# A nanobody against a VOC domain-containing protein

The target is a VOC domain-containing protein from Pseudomonadota.

Target sequence: MKNGEQRVPTFNVTRTNHTGITVSNIETSLAFFKDVLGFKATEIFHHKGEMVENLTGVPGAEVKLGFVDMPGHRLELLEYITQDDRKVSDLRNCDPGAFHLALEVDDIDAAVEAVKPSGFVPYSEPQMVPNGNCNVYLRHPDGITIEFQITATQ

Starting nanobody, numbered sequentially along the chain: QVQLVESGGGLVQAGGSLRLSCAVSGRTDDLFGQGWFRQAPGKEREFVAGIRVKSGSTYVADSAKGRFTISRDNAKNSVYLQMDSLKPEDTALYYCAAGFLRKRPSSSRFYLDFYWGQGTQVTVSS

Modelled complex:
């Protein structure tokens, strides 16, 4: 391509389907999103066999999975049940590959207190940031990070 | 109808102190936070200090840290900015801001709706 020309992709993304998160225990994680955060959760589905190994790249994989329907997005929670050497992520928020789930809430203080019994630890008190938003990050020992936010308008 | 009225600005010598006040009138039951911004001639409006109503947590910009203190009177919903060790670079129009937690009528989303005062001039002579 000559300078200044933008290549057009050979395919189209037609929608965002879901985000997948591997968790240590699927029952506990579904209950958290359902009972603490108030989202709808599906039943647990169980998959195994060569197709699962090929798809995931995990030898011997047997996977329990379920979905959480949130406003505007679907979350997939997965537990790999045949591996006894699974590692928990220790990525810091500055480390490449780290991500978080950001959820807008109506009461940021209540949201923080509601998730603490499930093991989430806030990095700080909710912060008023220069653009007017109020934000807080919380970390679970399983390596999952959630952000609660109240968004400012103009 | 929410209204913000600032007071306490004026002319002061470098090294001096001023205390800005902001009274909030009208309906305040969903008041989330209050704060101060400033704008010097030819510059963008910048955050100075803020306070959360429910938690009492305070936030002070790096340029003001150690010199300015924000506080509030919970009964009156008044917010104060104590400015000490003033420098000529603190000269600016200071705006009170109040953020209210609102719900959008067409969705379940909540947002912070900010109201602004008219501003009070602070001038620090060298």
């Amino acid at each position: 391509m000559k300078n200044g020309e933008q290549r057009v992709p050979t395919f189209n993304v037609t929608r965002t389907n879901h985000t997948g998160i591997t968790v240590s225990n699927i029952e506990t994680s579904l209950a958290f999103f359902k009972d603490v955060l108030g989202f709808k959760a599906t039943e647990i589905f169980h998959h195994k066999g060569e197709m699962v190994e090929n798809l995931t790249g995990v030898p011997g994989a047997e996977v329990k999975l379920g979905f959480v329907d949130m406003p505007g997005h679907r979350l997939e929670l997965l537990e790999y049940i045949t591996q006894d050497d699974r590692k928990v992520s220790d990525l810091r928020n500055c480390d490449p590959g780290a991500f978080h789930l950001a959820l807008e809430v109506d009461d940021i203080d209540a949201a923080v207190e509601a998730v603490k019994p499930s093991g989430f630890v806030p990095y700080s008190e909710p912060q008023m940031v220069p653009n007017g938003n109020c934000n807080v990050y919380l970390r679970h020992p399983d390596g999952i990070t959630i952000e609660f936010q109240i968004t400012a308008t103009q | 109808q929410v209204q913000l009225v600032e007071s306490g600005g004026g002319l002061v010598q470098a090294g001096g102190s001023l205390r800005l006040s902001c009274a909030v009138s009208g309906r305040t039951d969903d008041l989330f936070g209050q704060g101060w911004f400033r704008q010097a001639p030819g510059k963008e409006r910048e955050f100075v200090a803020g306070i959360r109503v429910k938690s009492g947590s305070t936030y002070v910009a790096d340029s003001a840290k150690g010199r300015f203190t924000i506080s509030r009177d919970n009964a009156k919903n008044s917010v104060y900015l104590q400015m000490d060790s003033l420098k000529p670079e603190d000269t600016a129009l200071y705006y009170c801001a109040a953020g209210f937690l609102r719900k959008r009528p067409s969705s379940s989303r909540f947002y912070l709706d900010f109201y602004w005062g008219q501003g009070t001039q602070v001038t620090v002579s060298s």

All structures and outcomes here come from computation, and none has been measured in an experiment.

## The three CDR loops

Design 1. Is the F32L/Y59S variant predicted to lose affinity relative to the starting binder, which serves as the first template?

Result: Yes, predicted affinity is lost. The mutations remove aromatic rings from the binder's CDR1 and CDR2. Neither the template nor the variant has a reliably modelled binding pose, so contacts cannot explain the loss or divide it between the mutations.

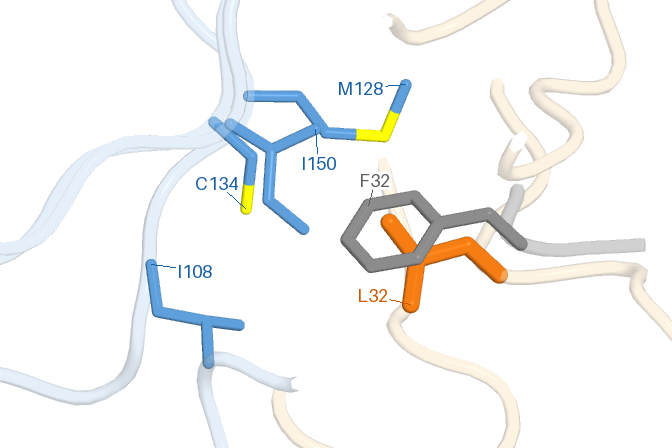
F32L beside target I108, M128, C134 and I150, with the old side chain gray, the new one orange and target residues blue. Here and below, any dashes link polar atoms that lie close in one sampled model; the text follows the consensus of the predictions, so the two can differ.

Design 2. Is my colleague right that S55G/R109G should bind more poorly than the template in the models?

Result: Yes, weaker binding is predicted. Glycine replaces a serine in CDR2 and a positively charged arginine in CDR3. It generally makes loops more flexible, but with the pose still uncertain, the cause remains open.

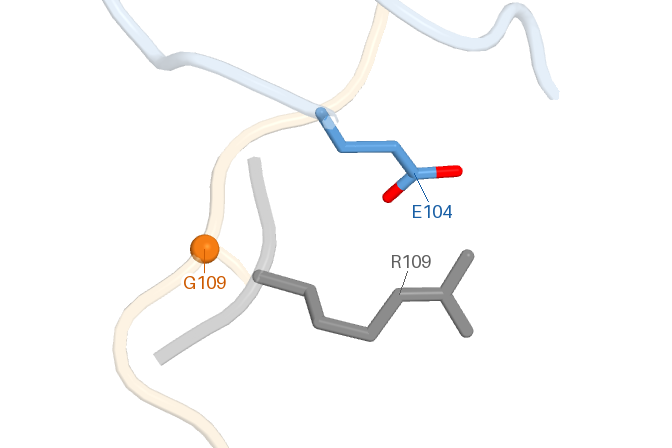
R109G near target E104.

Design 3. Any predicted binding penalty from F114V?

Result: Yes, the model gives a penalty. A large ring in CDR3 becomes a short, branched side chain. This single mutation suggests that the ring is useful, although there is no trustworthy pose to show how.

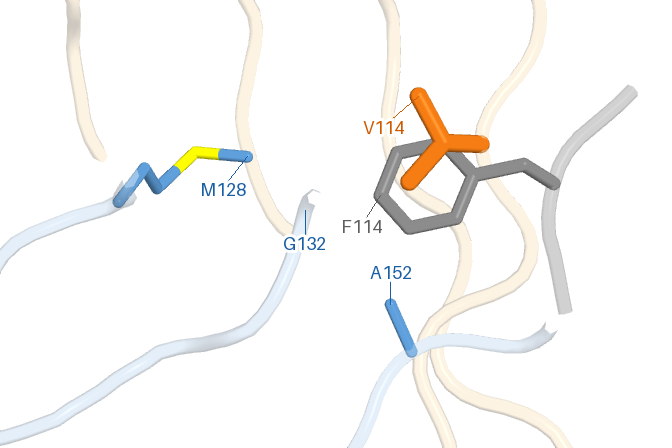
F114V with target M128, G132 and A152.

Design 4. What is the predicted impact of Q34Y/D113E on binding strength?

Result: Predicted binding strength decreases. CDR1 gains an aromatic ring and an acidic side chain in CDR3 grows longer. The binder's placement is again too uncertain for an explanation, and the starting sequence remains the template.

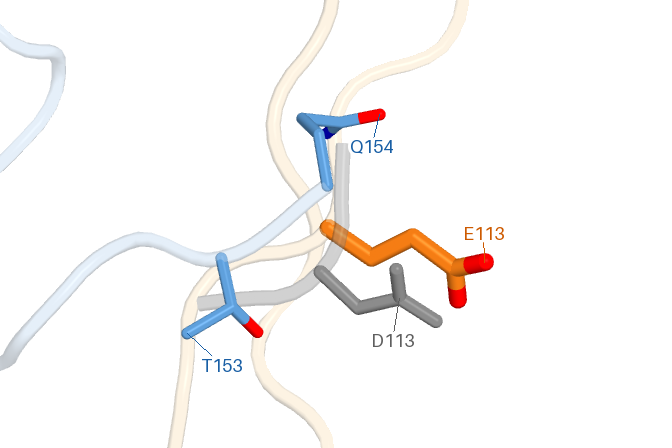
D113E near target T153 and Q154.

## CDR2 and CDR3

Design 5. Does the S57T/F114Y variant lose affinity in the prediction?

Result: No, it gains predicted affinity and becomes the template. A credible pose appears for the first time. In CDR2, T57 rests against target E125. In CDR3, Y114 lies against target G132 and A152 and forms a hydrogen bond to the G132 backbone.

Tyrosine keeps the ring that valine lacks and adds a hydroxyl, while threonine adds a methyl group to serine. Either addition could help settle the binder, and this design cannot separate them.

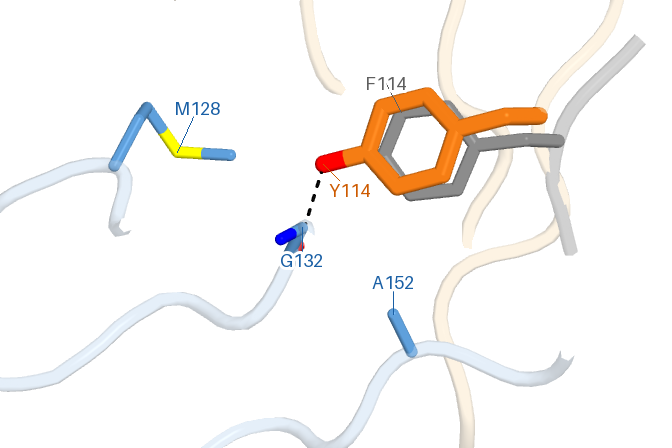
F114Y with target M128, G132 and A152.

Design 6. My colleague expects L101D/F110H to bind more poorly than the template. Do the predictions agree?

Result: They do, as modelled binding weakens. In CDR3, L101 sits against target I150, whereas D101 only grazes I150 and D106. Binder residue 110 contacts target D106 as either phenylalanine or histidine.

The likeliest cost is trading a hydrophobic contact for a negative charge near another aspartate, though H110 may contribute. New contacts from binder Y111 to target T151 and binder D113 to target T153 do not compensate.

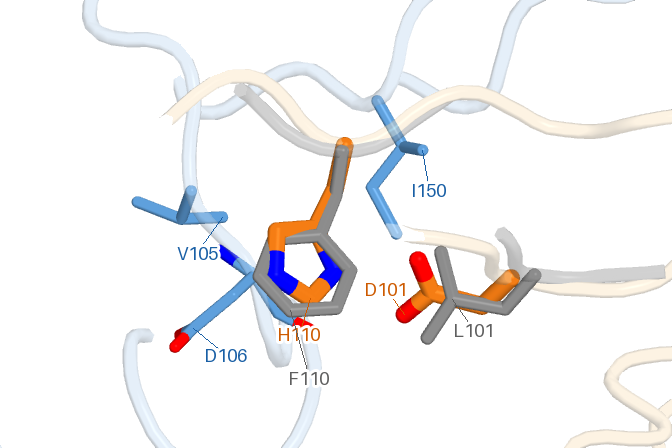
F110H and L101D with target V105, D106 and I150.

Design 7. Any computed binding penalty from Y59S alone?

Result: None; it brings a large predicted bonus and is carried forward. In CDR2, Y59 makes a hydrogen bond to the target's P126 backbone and leans on Q127 and M128. The smaller S59 bonds to the M128 backbone instead.

Elsewhere, the binder's framework residue F47 gains contact with target P130, and binder R52 with target M128 and C134, while binder K54 loses its salt bridge to target D107. Removing the ring probably lets this face seat more snugly. The same mutation appears in the weaker design 1, so its value seems to depend on the accompanying residues.

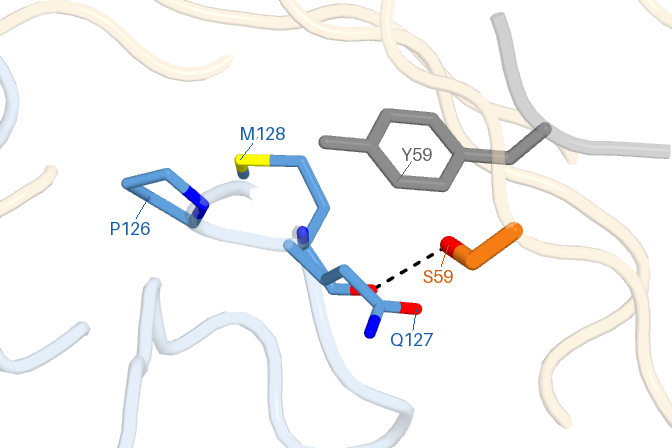
Y59S beside target P126, Q127 and M128.

Design 8. How does G99A/F110A affect predicted binding strength?

Result: Predicted binding strength increases, and both CDR3 mutations join the template. G99 has no consistent target contact, while A99 just brushes target M128. A110 keeps the contact that F110 makes with target D106.

Binder K103 now reaches D106 and forms a salt bridge, although binder R52 leaves target C134. Losing the ring may make room for the lysine, or A99 may stiffen the loop; neither mutation is tested alone.

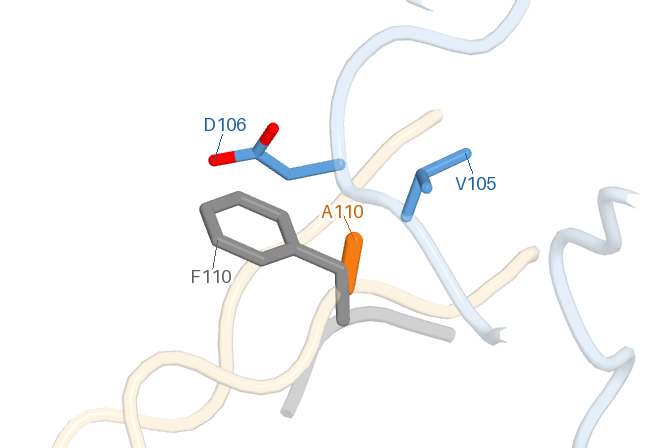
F110A beside target V105 and D106.

Design 9. Is the G50A/R104D variant expected to lose affinity?

Result: No, it gains affinity in the model and becomes the template. G50 in CDR2 makes no lasting contact, but A50 sets its methyl group against target M128. In CDR3, R104 only skims target T153, and D104 has no regular partner. Binder D113 gains a hydrogen bond to T153.

A small hydrophobic group filling space beside methionine is a plausible reason, but the charge reversal could also help indirectly.

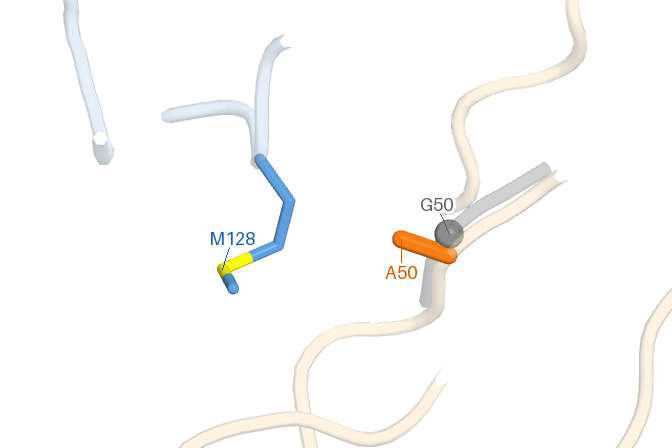
G50A beside target M128.

Design 10. Is it true, as my colleague thinks, that D113Y weakens predicted binding?

Result: No, predicted binding is comparable, and the template stays. D113 in CDR3 forms a hydrogen bond with target T153, which Y113 touches only lightly. That bond appears to add little.

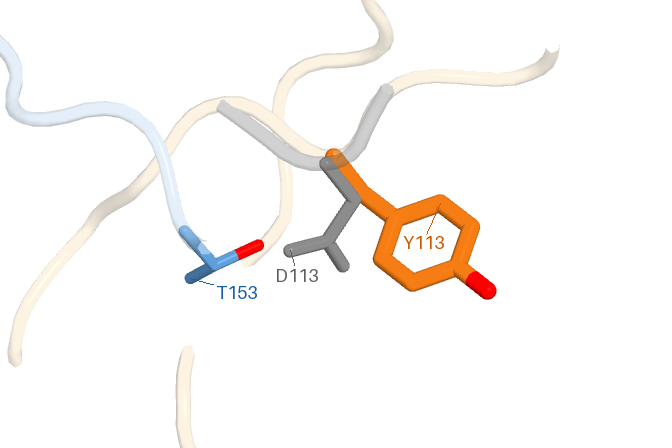
D113Y near target T153.

Design 11. Does the model show any binding penalty from A50G/S59Y?

Result: Yes, a large predicted penalty. Both CDR2 positions return to their starting residues. G50 loses the alanine's contact with target M128. Y59 touches M128, but its hydrogen bond goes to the target's P126 backbone, whereas S59 bonds to that of M128.

Binder F47, R52 and K54 lose contact with target P130, M128 and D109, respectively. Binder K54 regains its salt bridge to target D107, and binder Y111 meets target T151. This largely reverses the rearrangement in design 7, supporting the idea that tyrosine is too bulky here.

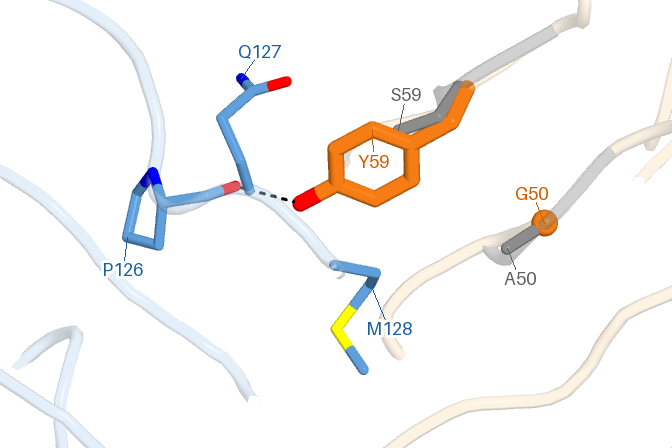
S59Y and A50G with target P126, Q127 and M128, the old binder overlaid on the new pose.

## CDR1 and CDR2

Design 12. What does F32W/T57N do to modelled binding strength?

Result: Predicted binding strength falls sharply. F32 in CDR1 nestles among target I108, M128, C134 and I150, a hydrophobic patch, and W32 keeps all but I108. Binder residue 57 leaves target E125 and, as asparagine, forms a hydrogen bond with target D109.

Binder A50 and R52 come off target M128, with R52 moving against D109. Binder F47 slides from target P130 to M128, and binder K54 pairs with target D107. The binder seems to have shifted, perhaps pushed by the larger ring or drawn by the asparagine.

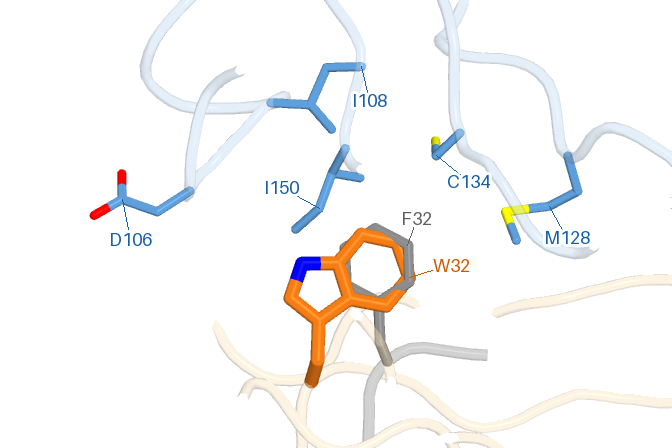
F32W among target D106, I108, M128, C134 and I150.

Design 13. Does the G33R/T57S variant lose predicted affinity?

Result: Yes, a great deal of predicted affinity is lost. G33 in CDR1 lies just within reach of target M128, and R33 presses against it. S57 retains only a faint version of the threonine's contact with target E125.

Binder A50 and R52 again lose M128, and binder F47 loses target P130. Binder K54 and Y111 pick up target D107 and T151, as in design 11. The long, charged arginine probably crowds the space around M128, though the missing threonine methyl may also matter.

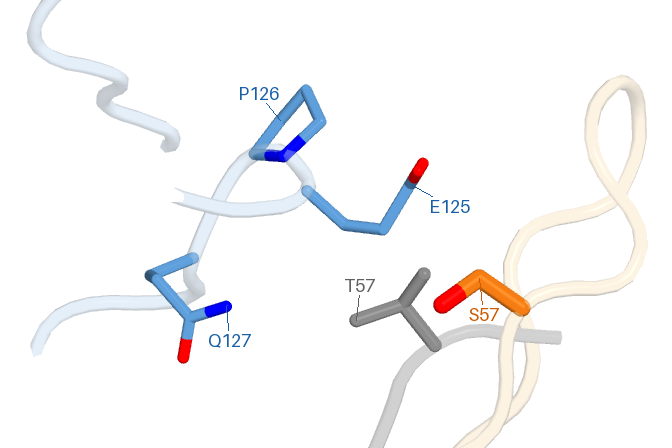
T57S near target E125, P126 and Q127.

## CDR1 and CDR3

Design 14. My colleague suspects that F32P/L112S binds more poorly than the template. Is that the prediction?

Result: Yes, predicted binding is far weaker, and no dependable pose remains. In the template, F32 covers the target's hydrophobic patch. L112 in CDR3 contacts target N133, I150 and A152, while its backbone forms hydrogen bonds with target T151 and T153.

Proline removes the aromatic ring and constrains CDR1, and serine replaces a hydrophobic side chain with a small polar one. Two likely anchors change together, so their separate costs are unknown.

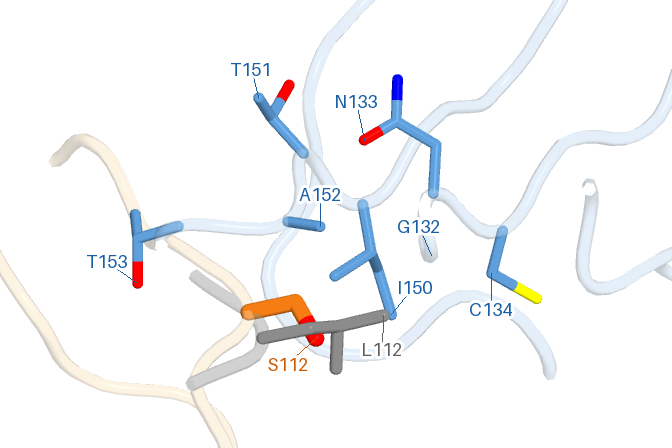
L112S with target N133, I150, T151, A152 and T153.

Design 15. Any predicted binding penalty from Q34L?

Result: None in the model, and no bonus either, so Q34 stays. Neither side chain at this CDR1 position holds a contact with the target. Binder K103 loses its salt bridge to target D106, which suggests that this bridge is dispensable.

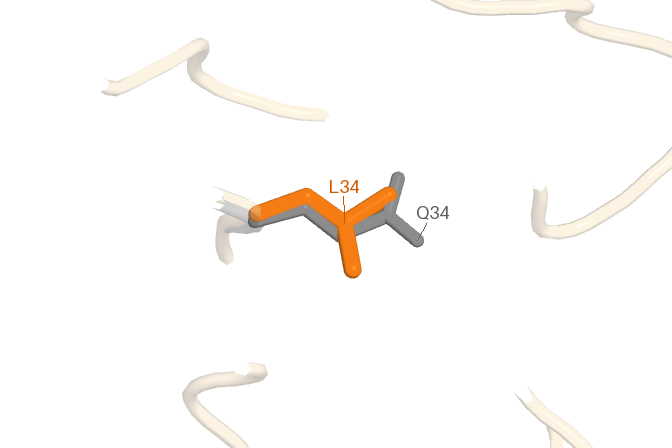
Q34L, with no target residue close enough to be drawn.

Design 16. What is the computed impact of L112W/D113S on binding strength?

Result: Predicted binding strength drops steeply, and the pose becomes unreliable. The template's contacts from L112 and its hydrogen bond from D113 to target T153 can no longer be traced.

Since position 113 tolerates tyrosine, W112 is the likelier cause, though it is not isolated. Tryptophan may be too large for the space among target N133, I150 and A152, disturbing the neighbouring backbone bonds.

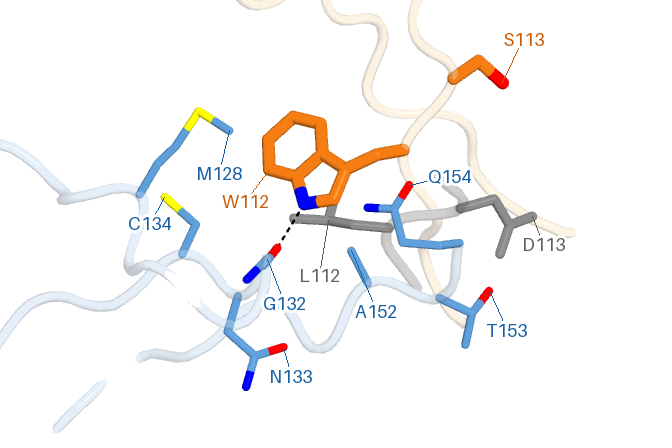
L112W and D113S with target G132, N133, C134, A152 and T153.

Design 17. Is the D113E variant predicted to lose affinity?

Result: No, predicted affinity is preserved, and the template is unchanged. The longer E113 gives up the hydrogen bond to target T153 for a glancing contact, and binder K54 no longer rests on target D109. Like design 10, this points to a tolerant position.

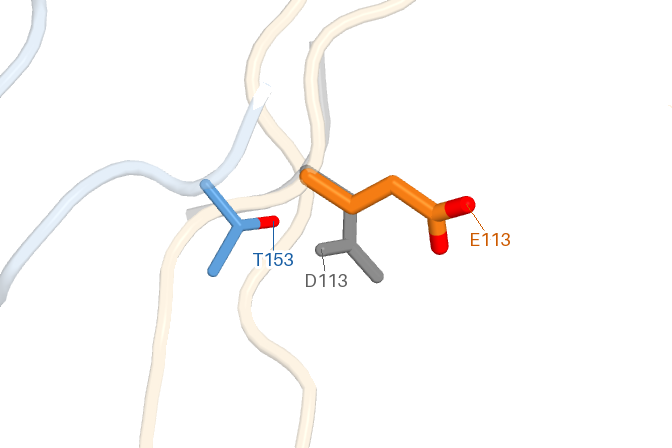
D113E near target T153.

## What the target wants from a binder

The best design overall is design 9, which carries G50A/S57T/Y59S/G99A/R104D/F110A/F114Y. It has a confidently modelled interface and is predicted to bind far better than the starting nanobody.

Final sequence: QVQLVESGGGLVQAGGSLRLSCAVSGRTDDLFGQGWFRQAPGKEREFVAAIRVKSGTTSVADSAKGRFTISRDNAKNSVYLQMDSLKPEDTALYYCAAAFLRKDPSSSRAYLDYYWGQGTQVTVSS

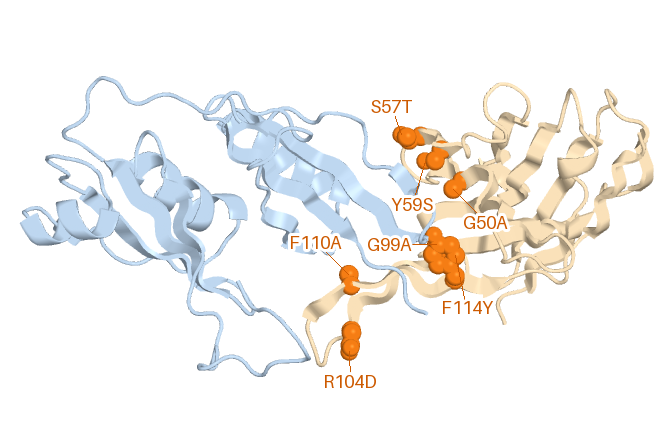
The whole final complex, with the target pale blue, the binder pale orange and side chains that differ from the start shown as orange spheres.

The predictions favor a close hydrophobic fit around target M128 and I150. Binder F32 covers both, along with I108 and C134, and binder L101 adds to the contact with I150. Binder L112 fits among target N133, I150 and A152 and pairs its backbone with T151 and T153. Position 114 appears to want an aromatic ring, with tyrosine also bonding to the target's G132 backbone.

Near target M128, the models prefer small binder residues: glycine at 33, alanine at 50 and 99, and serine at 59, which gives the clearest gain from a single mutation. This arrangement lets binder R52 reach M128 and binder F47 reach P130. Threonine at binder position 57 suits target E125, and alanine at 110 is enough beside target D106.

Positive charges on the binder meet the target's acidic residues, with R52 and K54 pairing with D109, K103 with D106 and R109 with E104. A new salt bridge is no guarantee, however, since the one from binder K54 to target D107 repeatedly accompanies weaker predicted binding. Binder position 113 accepts aspartate, glutamate or tyrosine, and position 34 accepts glutamine or leucine.

The predictions argue against bulky binder residues at 33 or 59, an acid at 101, valine at 114, and either enlarging or shrinking F32 and L112. Most of these warnings come from paired mutations, so they are less certain for any one position.